A Helical Minibinder Against FabZ

FabZ, or 3-hydroxyacyl-[acyl-carrier-protein] dehydratase, is an enzyme of bacterial fatty acid synthesis. The target here comes from Planctomycetota, and its site combines a largely nonpolar helical surface, a strand edge and neighboring loops. The binder has 72 residues in four helices.

Target sequence: MRYRQLDKITELVPGSKLVATRTLRADEDYLLDHFPRFPVMPGVMMLEALHQAAIWMIRTGDRFESPLIVLHEAKSVKFGDFLTPGETLQITAELIKTDGSLITVKATAAKGDRTTVSARLVMKKQSTGDDARLGTDAYIRERIKKQFTELFGDQFSLDEASTTA

Starting binder: MKKVTKEELKKMASFMGDNGPIEVYLRKFKILVEAMDDEDLKFYGRKVVNFSKKNGYPEEMIEFLKEFFGLN

Predicted structure:
Amino acid sequence: MRYRQLDKITELVPGSKLVATRTLRADEDYLLDHFPRFPVMPGVMMLEALHQAAIWMIRTGDRFESPLIVLHEAKSVKFGDFLTPGETLQITAELIKTDGSLITVKATAAKGDRTTVSARLVMKKQSTGDDARLGTDAYIRERIKKQFTELFGDQFSLDEASTTA
Amino acid sequence: MKKVTKEELKKMASFMGDNGPIEVYLRKFKILVEAMDDEDLKFYGRKVVNFSKKNGYPEEMIEFLKEFFGLN
């Protein structure tokens, strides 16, 4: 199961900045108390929200060409508090620098003026393998574009999210 | 800085049972805690332990978490 952490994108500068919102629902699977979920999951899901914001920011800057964007390193994770059901976070991902395939992103989640989690994320753009794997990268690129449209097409069209400056 | 061992990951997995893709969750958890300094790790750990007590998690799991996060 994939935990989707971004409800909608409210600001997008392709490859440079992404702002999204996330409202925690009481009925989310990892919050249901009758399952023996590991109690670290709320914090893990907040980091996942920062990850998803960074991934989508980078994807838009690269016209969705990289089939894989993986977390190479996380730095300076600061944790303020857990989110309670009904609360809404604003999640911001901003480009700090690019070094070849490595992209450093400052990512924060905040409730109003209070930061609940922040991190520097070093992301790495990758292909799925060598050139001998015909079709795999292209298939994944098409899935990623379809996913963007399904999740955020009401806010930004694929063309708007793929336009470079 | 915390370095999560294979033995700690195996113990965590034993508490989670067959609830979905355990390896994905544990990899993300490892990344999270290894990116914290010692003060941040203890602050986060106290939040996790308090949440566990409030929600009636098994005492064995809570004692493991206290040891994992370096709490007394």

The binder's second helix lies against target V40, V44 and L47 and reaches the backbone at V77. Its third helix follows the target loop from K78 to F82, while its first and fourth helices meet the loop carrying F38 and P39.

Every structure and binding outcome here is computed, with none measured in the laboratory. Each mutant carries replacements in the binder and is compared with the baseline, the best design so far.

The first mutant, Y57T, is predicted to bind worse. Binder Y57 extends from a loop onto target R37 and P39. Threonine may be too short to cover them, although the mutant has no reliable modelled position in which to check this.

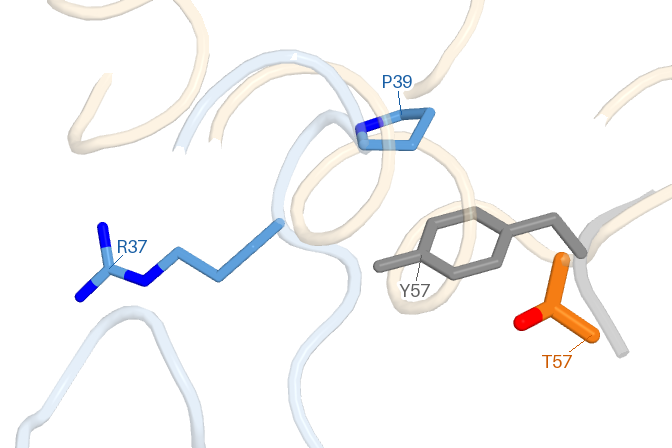
Y57T beside target R37 and P39, with the mutant overlaid on the baseline pose; in close-ups the old side chain is gray, the new one orange and the target blue. Each close-up shows one of several predicted models, with close polar atoms joined by dashes; the text follows the consensus of the predictions, so the two can differ.

With M16F and I31L together, predicted binding is about the same. In the baseline, binder M16 touches target F38 and binder I31 touches target L71. Both positions stay nonpolar, but the mutant's placement is uncertain, and neither replacement is kept.

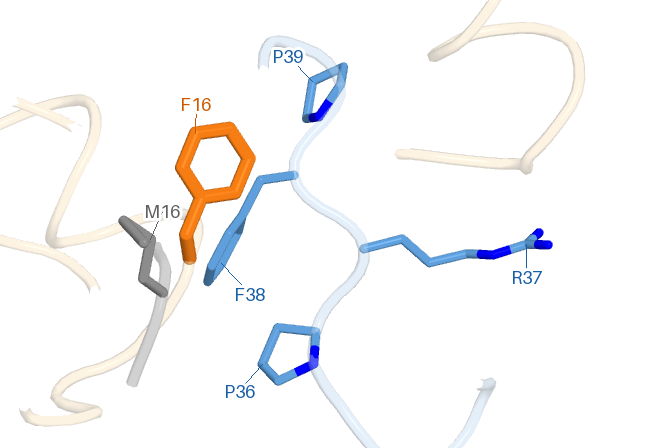
M16F near target P36, R37, F38 and P39.

The pair Y44N and K47L is predicted to bind worse. Binder Y44 hydrogen bonds to the backbone of target V40 and rests on G43, F79 and F82, while binder K47 forms a salt bridge with target D81. Asparagine lacks the ring and leucine the charge. Either loss could matter, and the model is too uncertain to separate them.

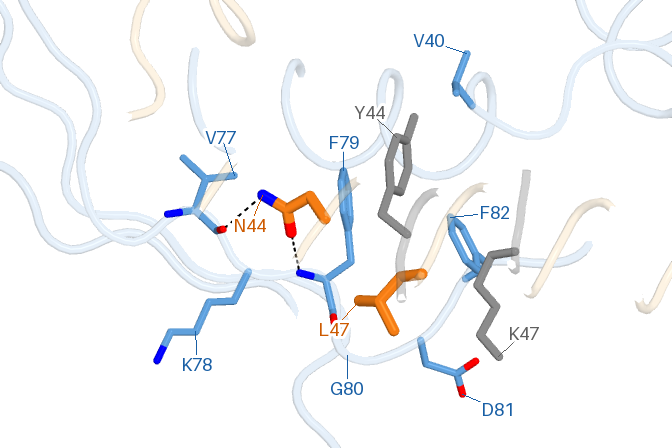
Y44N and K47L with target V40 and the V77 to F82 loop.

Combining A35N with K47S makes little difference to predicted binding. Binder N35 preserves alanine's contacts with target A74 and V77 and adds a hydrogen bond to the A74 backbone. Binder S47 still touches target F82 but gives up the salt bridge to D81. Gain and loss may cancel, or both may be minor. The baseline stands.

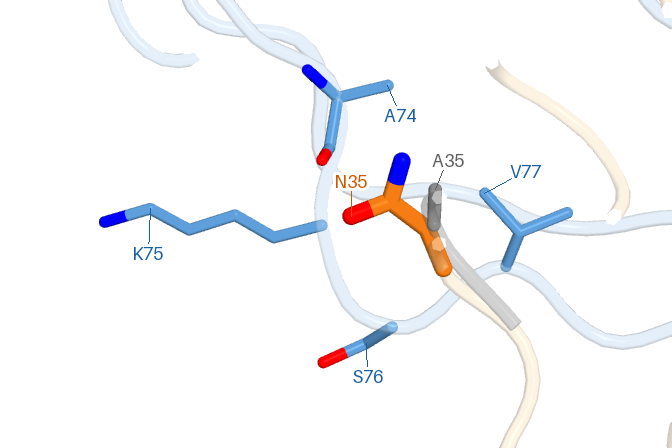
A35N beside target A74, K75, S76 and V77.

A mutant carrying F15V and Y57I is predicted to bind worse, and its orientation is unresolved. It removes the binder's rings from target F38 and from R37 and P39. As with threonine, a smaller branched residue may substitute poorly at position 57, though F15V could also contribute.

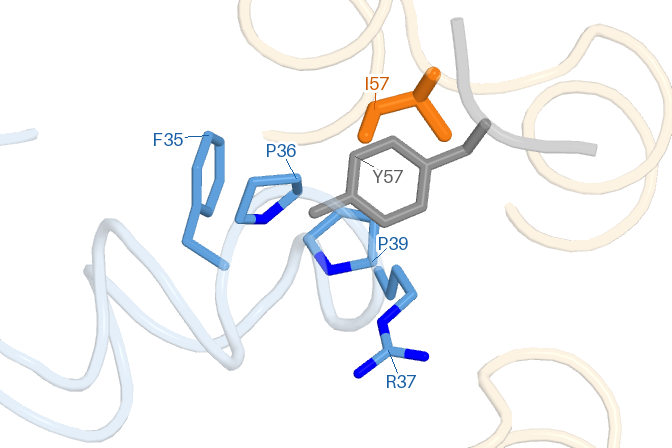
Y57I near target F35, P36, R37 and P39.

L32I also gives a mutant predicted to bind worse. Binder L32, in the second helix, lies against target L47. Isoleucine has the same size but branches closer to the backbone, which may spoil the fit or the helix. No dependable pose is available to distinguish these explanations.

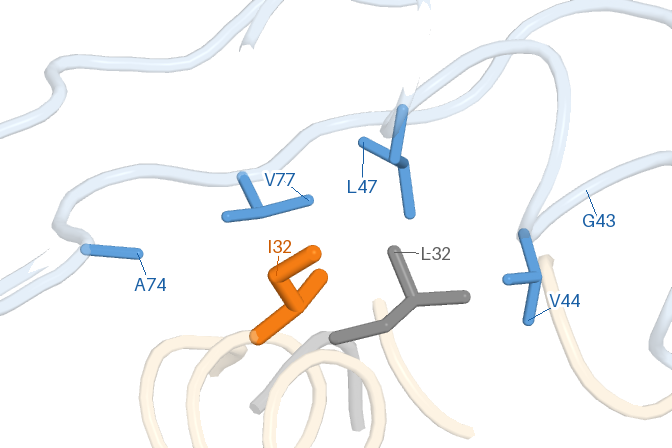
L32I among target G43, V44, L47, A74 and V77.

For A35E, the prediction is worse binding. Binder A35 sits against target A74 and V77, close enough for a backbone hydrogen bond with V77. The mutant cannot be placed with confidence, but since asparagine was accommodated, glutamate's extra length or charge is a plausible cause.

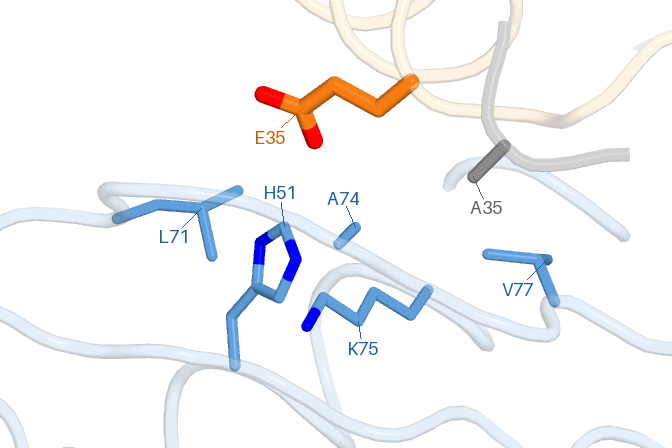
A35E with target H51, L71, A74, K75 and V77.

K47R leaves predicted binding essentially unchanged. Arginine, like lysine, pairs with target D81 and lies on F82, as suits a long chain with a positive tip. Elsewhere, binder L32 and M36 gain contact with target F79, while binder F15 leaves target F38. Lysine is retained.

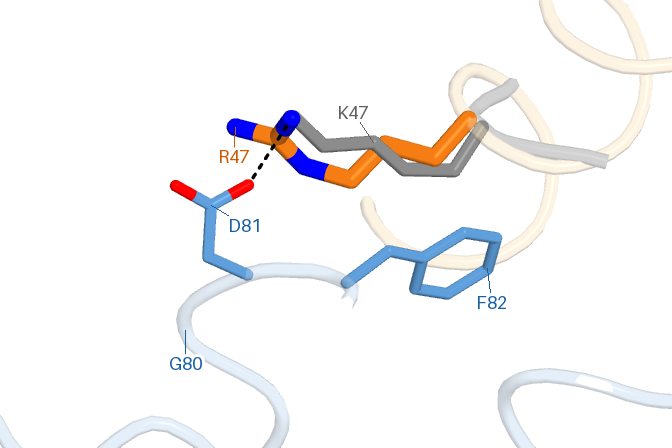
K47R beside target G80, D81 and F82.

Together, L32E and V48I are predicted to bind worse, with no clear binding geometry. Binder L32 faces target L47, and binder V48 rests on target P39 and V40. A carboxylate would be costly to bury on this nonpolar surface, but crowding by the larger isoleucine cannot be excluded.

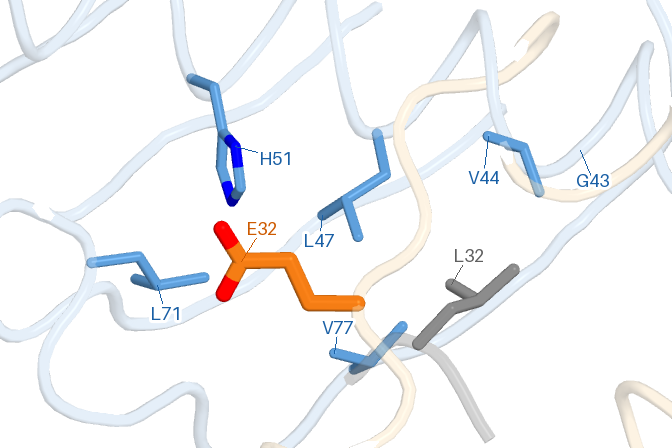
L32E overlaid on the baseline pose, with target G43, V44, L47, H51, L71 and V77.

The L65V mutant is predicted to bind about as well as the baseline. Binder L65, in the fourth helix, touches target F38 and P39. Its full length may be unnecessary, although the valine's contacts cannot be established. The replacement is set aside.

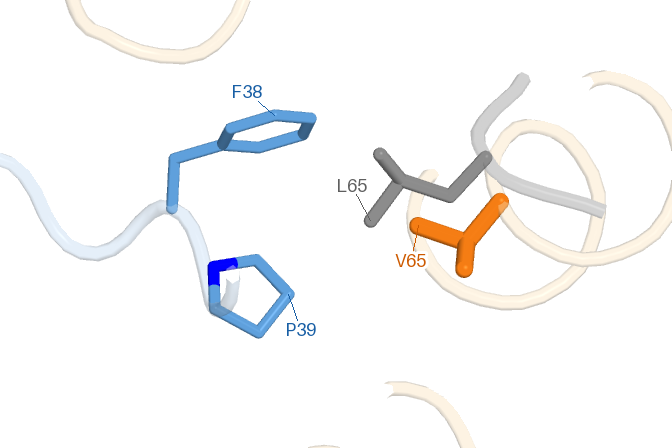
L65V near target F38 and P39.

M12L brings no appreciable change in predicted binding. In the binder's first helix, methionine rests on target F38, whereas leucine only grazes it. Binder F15 and M61 also lose that ring, while binder L26 gains it. The contacts around F38 appear interchangeable to a degree, and methionine stays.

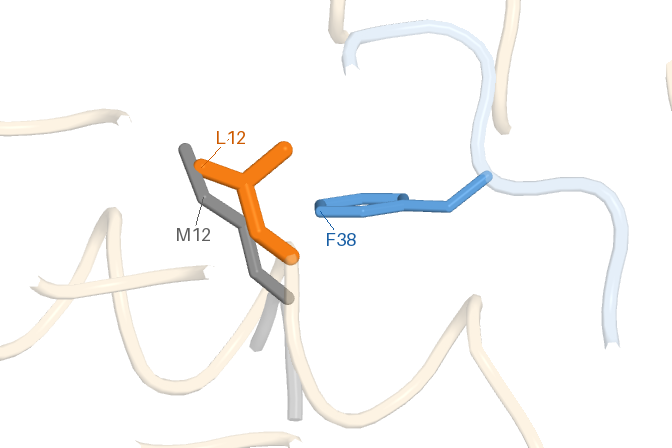
M12L beside target F38.

Next, Y25R is predicted to bind worse. Binder Y25 lies on target Y3 and M41 and hydrogen bonds to Y3. Arginine can donate hydrogen bonds but probably matches these surfaces less well than an aromatic ring, an inference that the uncertain pose cannot confirm.

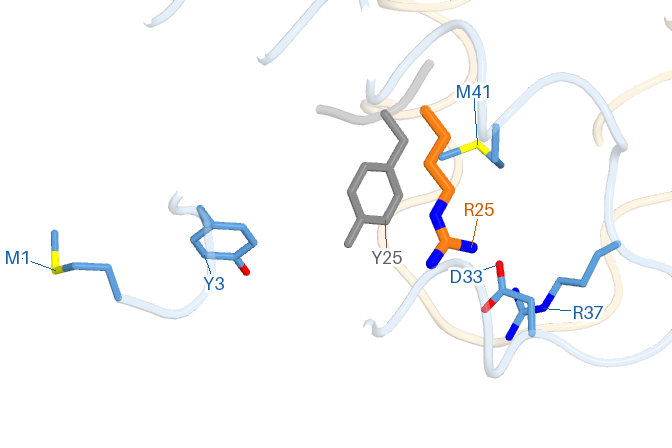
Y25R with target M1, Y3, D33, R37 and M41.

The double mutant D40T and F43K is predicted to bind far better. Both positions lie in the binder's third helix. T40 exchanges aspartate's salt bridge with target K78 for packing against K78 and F79. Binder K43 keeps phenylalanine's contact with target G80, and in place of packing on F79 it hydrogen bonds to that residue's backbone.

Lysine's flexible chain and donor tip suit a loop with accessible carbonyls. Nearby, binder L32 reaches target V77, and binder A35 gains a backbone hydrogen bond with target S76, suggesting closer seating along this edge. Neither replacement is tested alone, so the credit belongs to the pair, which enters the baseline.

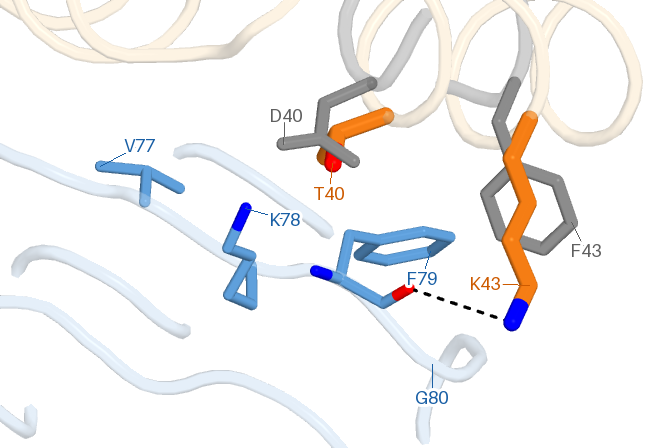
D40T and F43K along target V77, K78, F79 and G80.

On this new baseline, F51R is predicted to bind better and is carried forward. Near the end of the binder's third helix, phenylalanine touches target P39, whereas arginine reaches P42. Binder V48 shifts from target P39 to F82, binder F29 leaves target V44, and binder Y44 loses its hydrogen bond to target V40. Arginine can pack with its stem while keeping its tip in water, but this mixed exchange of contacts does not clearly explain the gain.

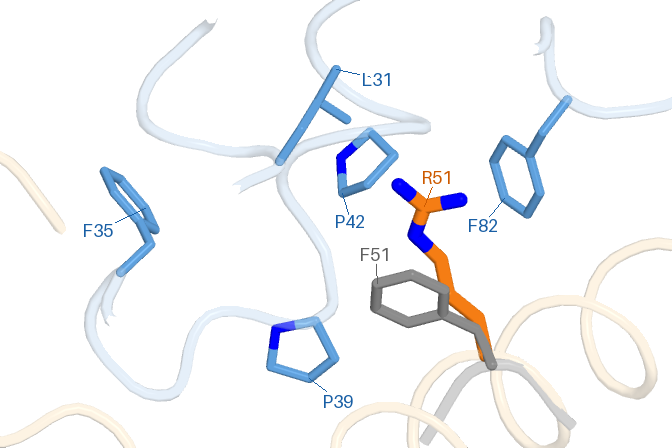
F51R with target L31, F35, P39, P42 and F82.

Adding A35G yields another mutant predicted to bind better, and it becomes the baseline. Glycine gives up alanine's packing on target A74, K75 and V77 but retains the backbone hydrogen bonds with S76 and V77. Binder I31 gains target E73, while binder L32 loses V77. Glycine's flexibility and lack of a side chain may ease the meeting of the two backbones. That would fit glutamate's poor showing, while asparagine may have compensated with its own hydrogen bond.

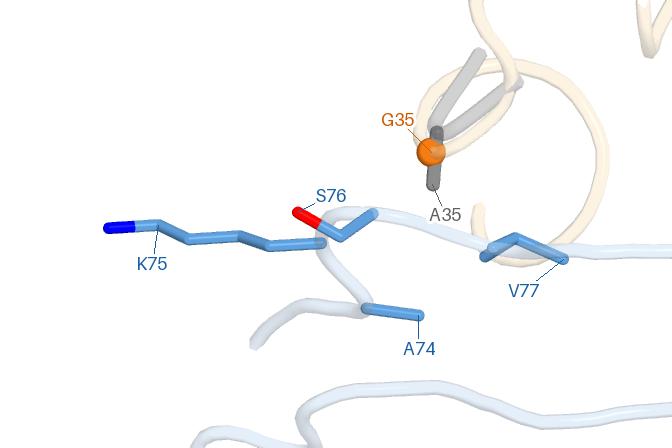
A35G beside target A74, K75, S76 and V77.

The reversal R51F is predicted to bind worse. Phenylalanine touches both target P39 and P42, and binder Y25, F29 and K43 gain packing contacts. However, binder K43 loses a hydrogen bond to the backbone of target G80, and binder V48 leaves target F82. Arginine, favored in both comparisons, may help the third helix settle against this loop, and it remains.

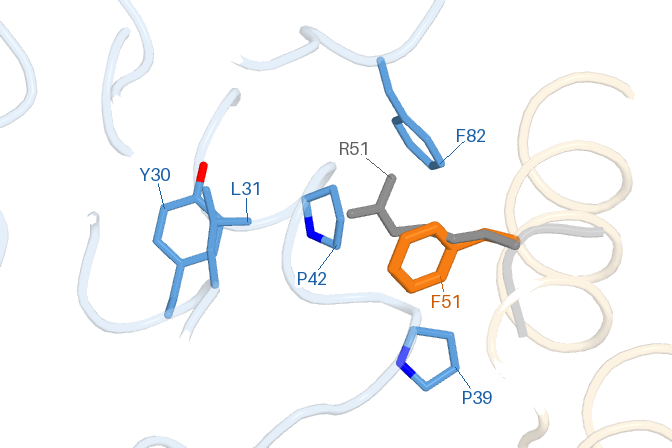
R51F with target Y30, L31, P39, P42 and F82.

With F29R and V48Q, the binder is predicted to bind far worse and has no well-defined position on the target. Binder F29 and V48 both cover target V40, and V48 also meets F82. Placing charged and polar groups here probably disrupts a hydrophobic patch, though their separate effects are unknown.

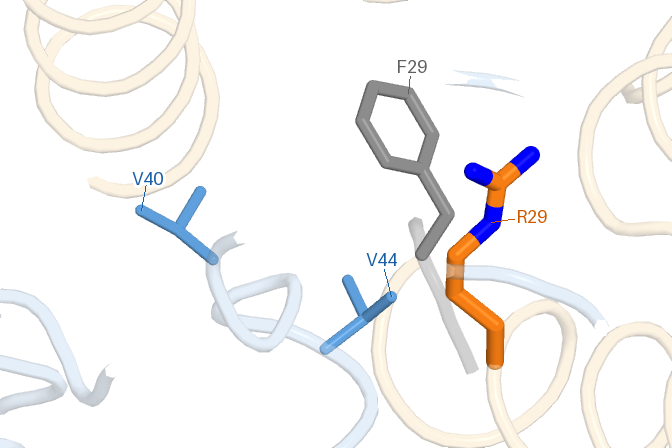
F29R near target V40 and V44.

The combination of L26M and I31V is predicted to bind worse. Binder M26 still touches target F38. Binder V31 keeps isoleucine's contacts with target L71, E73 and A74 and adds L47, so the contacts do not account for the decline. Valine's smaller surface or methionine's flexibility might contribute, and neither is kept.

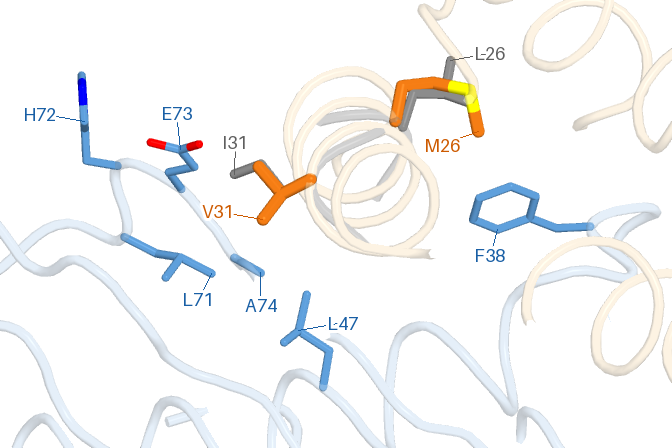
L26M and I31V with target F38, L47, L71, H72, E73 and A74.

The best design overall carries A35G, D40T, F43K and F51R. It has a confidently modelled interface and is predicted to bind far better than the starting binder.

Final binder: MKKVTKEELKKMASFMGDNGPIEVYLRKFKILVEGMDDETLKKYGRKVVNRSKKNGYPEEMIEFLKEFFGLN

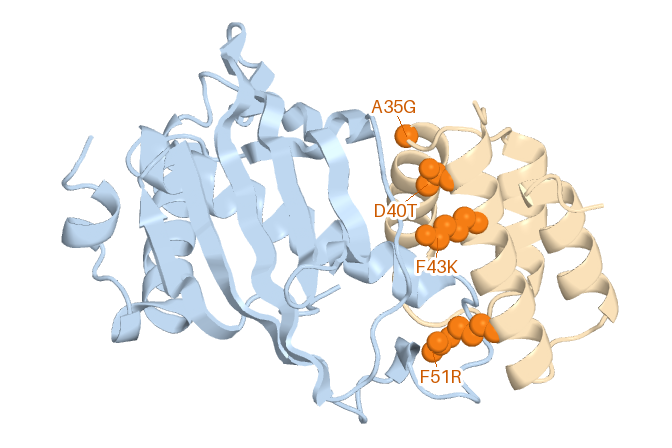
The final complex, with the target pale blue, the binder pale orange and side chains that differ from the start as orange spheres.

The predictions favor a nonpolar center on this target. Binder F29 and V48 cover target V40, binder L32 meets target G43 and L47, and binder Y44 lies on target F79 and F82. Aromatic rings are favored at binder position 25, against target Y3 and M41, and at 57, against target P39. The binder's nonpolar contacts around target F38 appear less exacting.

Around this center, the models favor access to the target's backbone. Binder G35 pairs with target S76 and V77, and binder T40 and K43 together suit the target's K78 to G80 loop. Arginine is preferred to phenylalanine at binder position 51, beside target P42. Binder K28 and K47 form salt bridges with target E48 and D81, although the first is untested and the second may be dispensable.

The predictions argue against polar replacements in the center, isoleucine or glutamate at binder position 32, glutamate at 35, and loss of the rings at 25 and 57. They favor close hydrophobic packing bordered by backbone hydrogen bonds, even where that means giving up a salt bridge or an aromatic contact at the rim.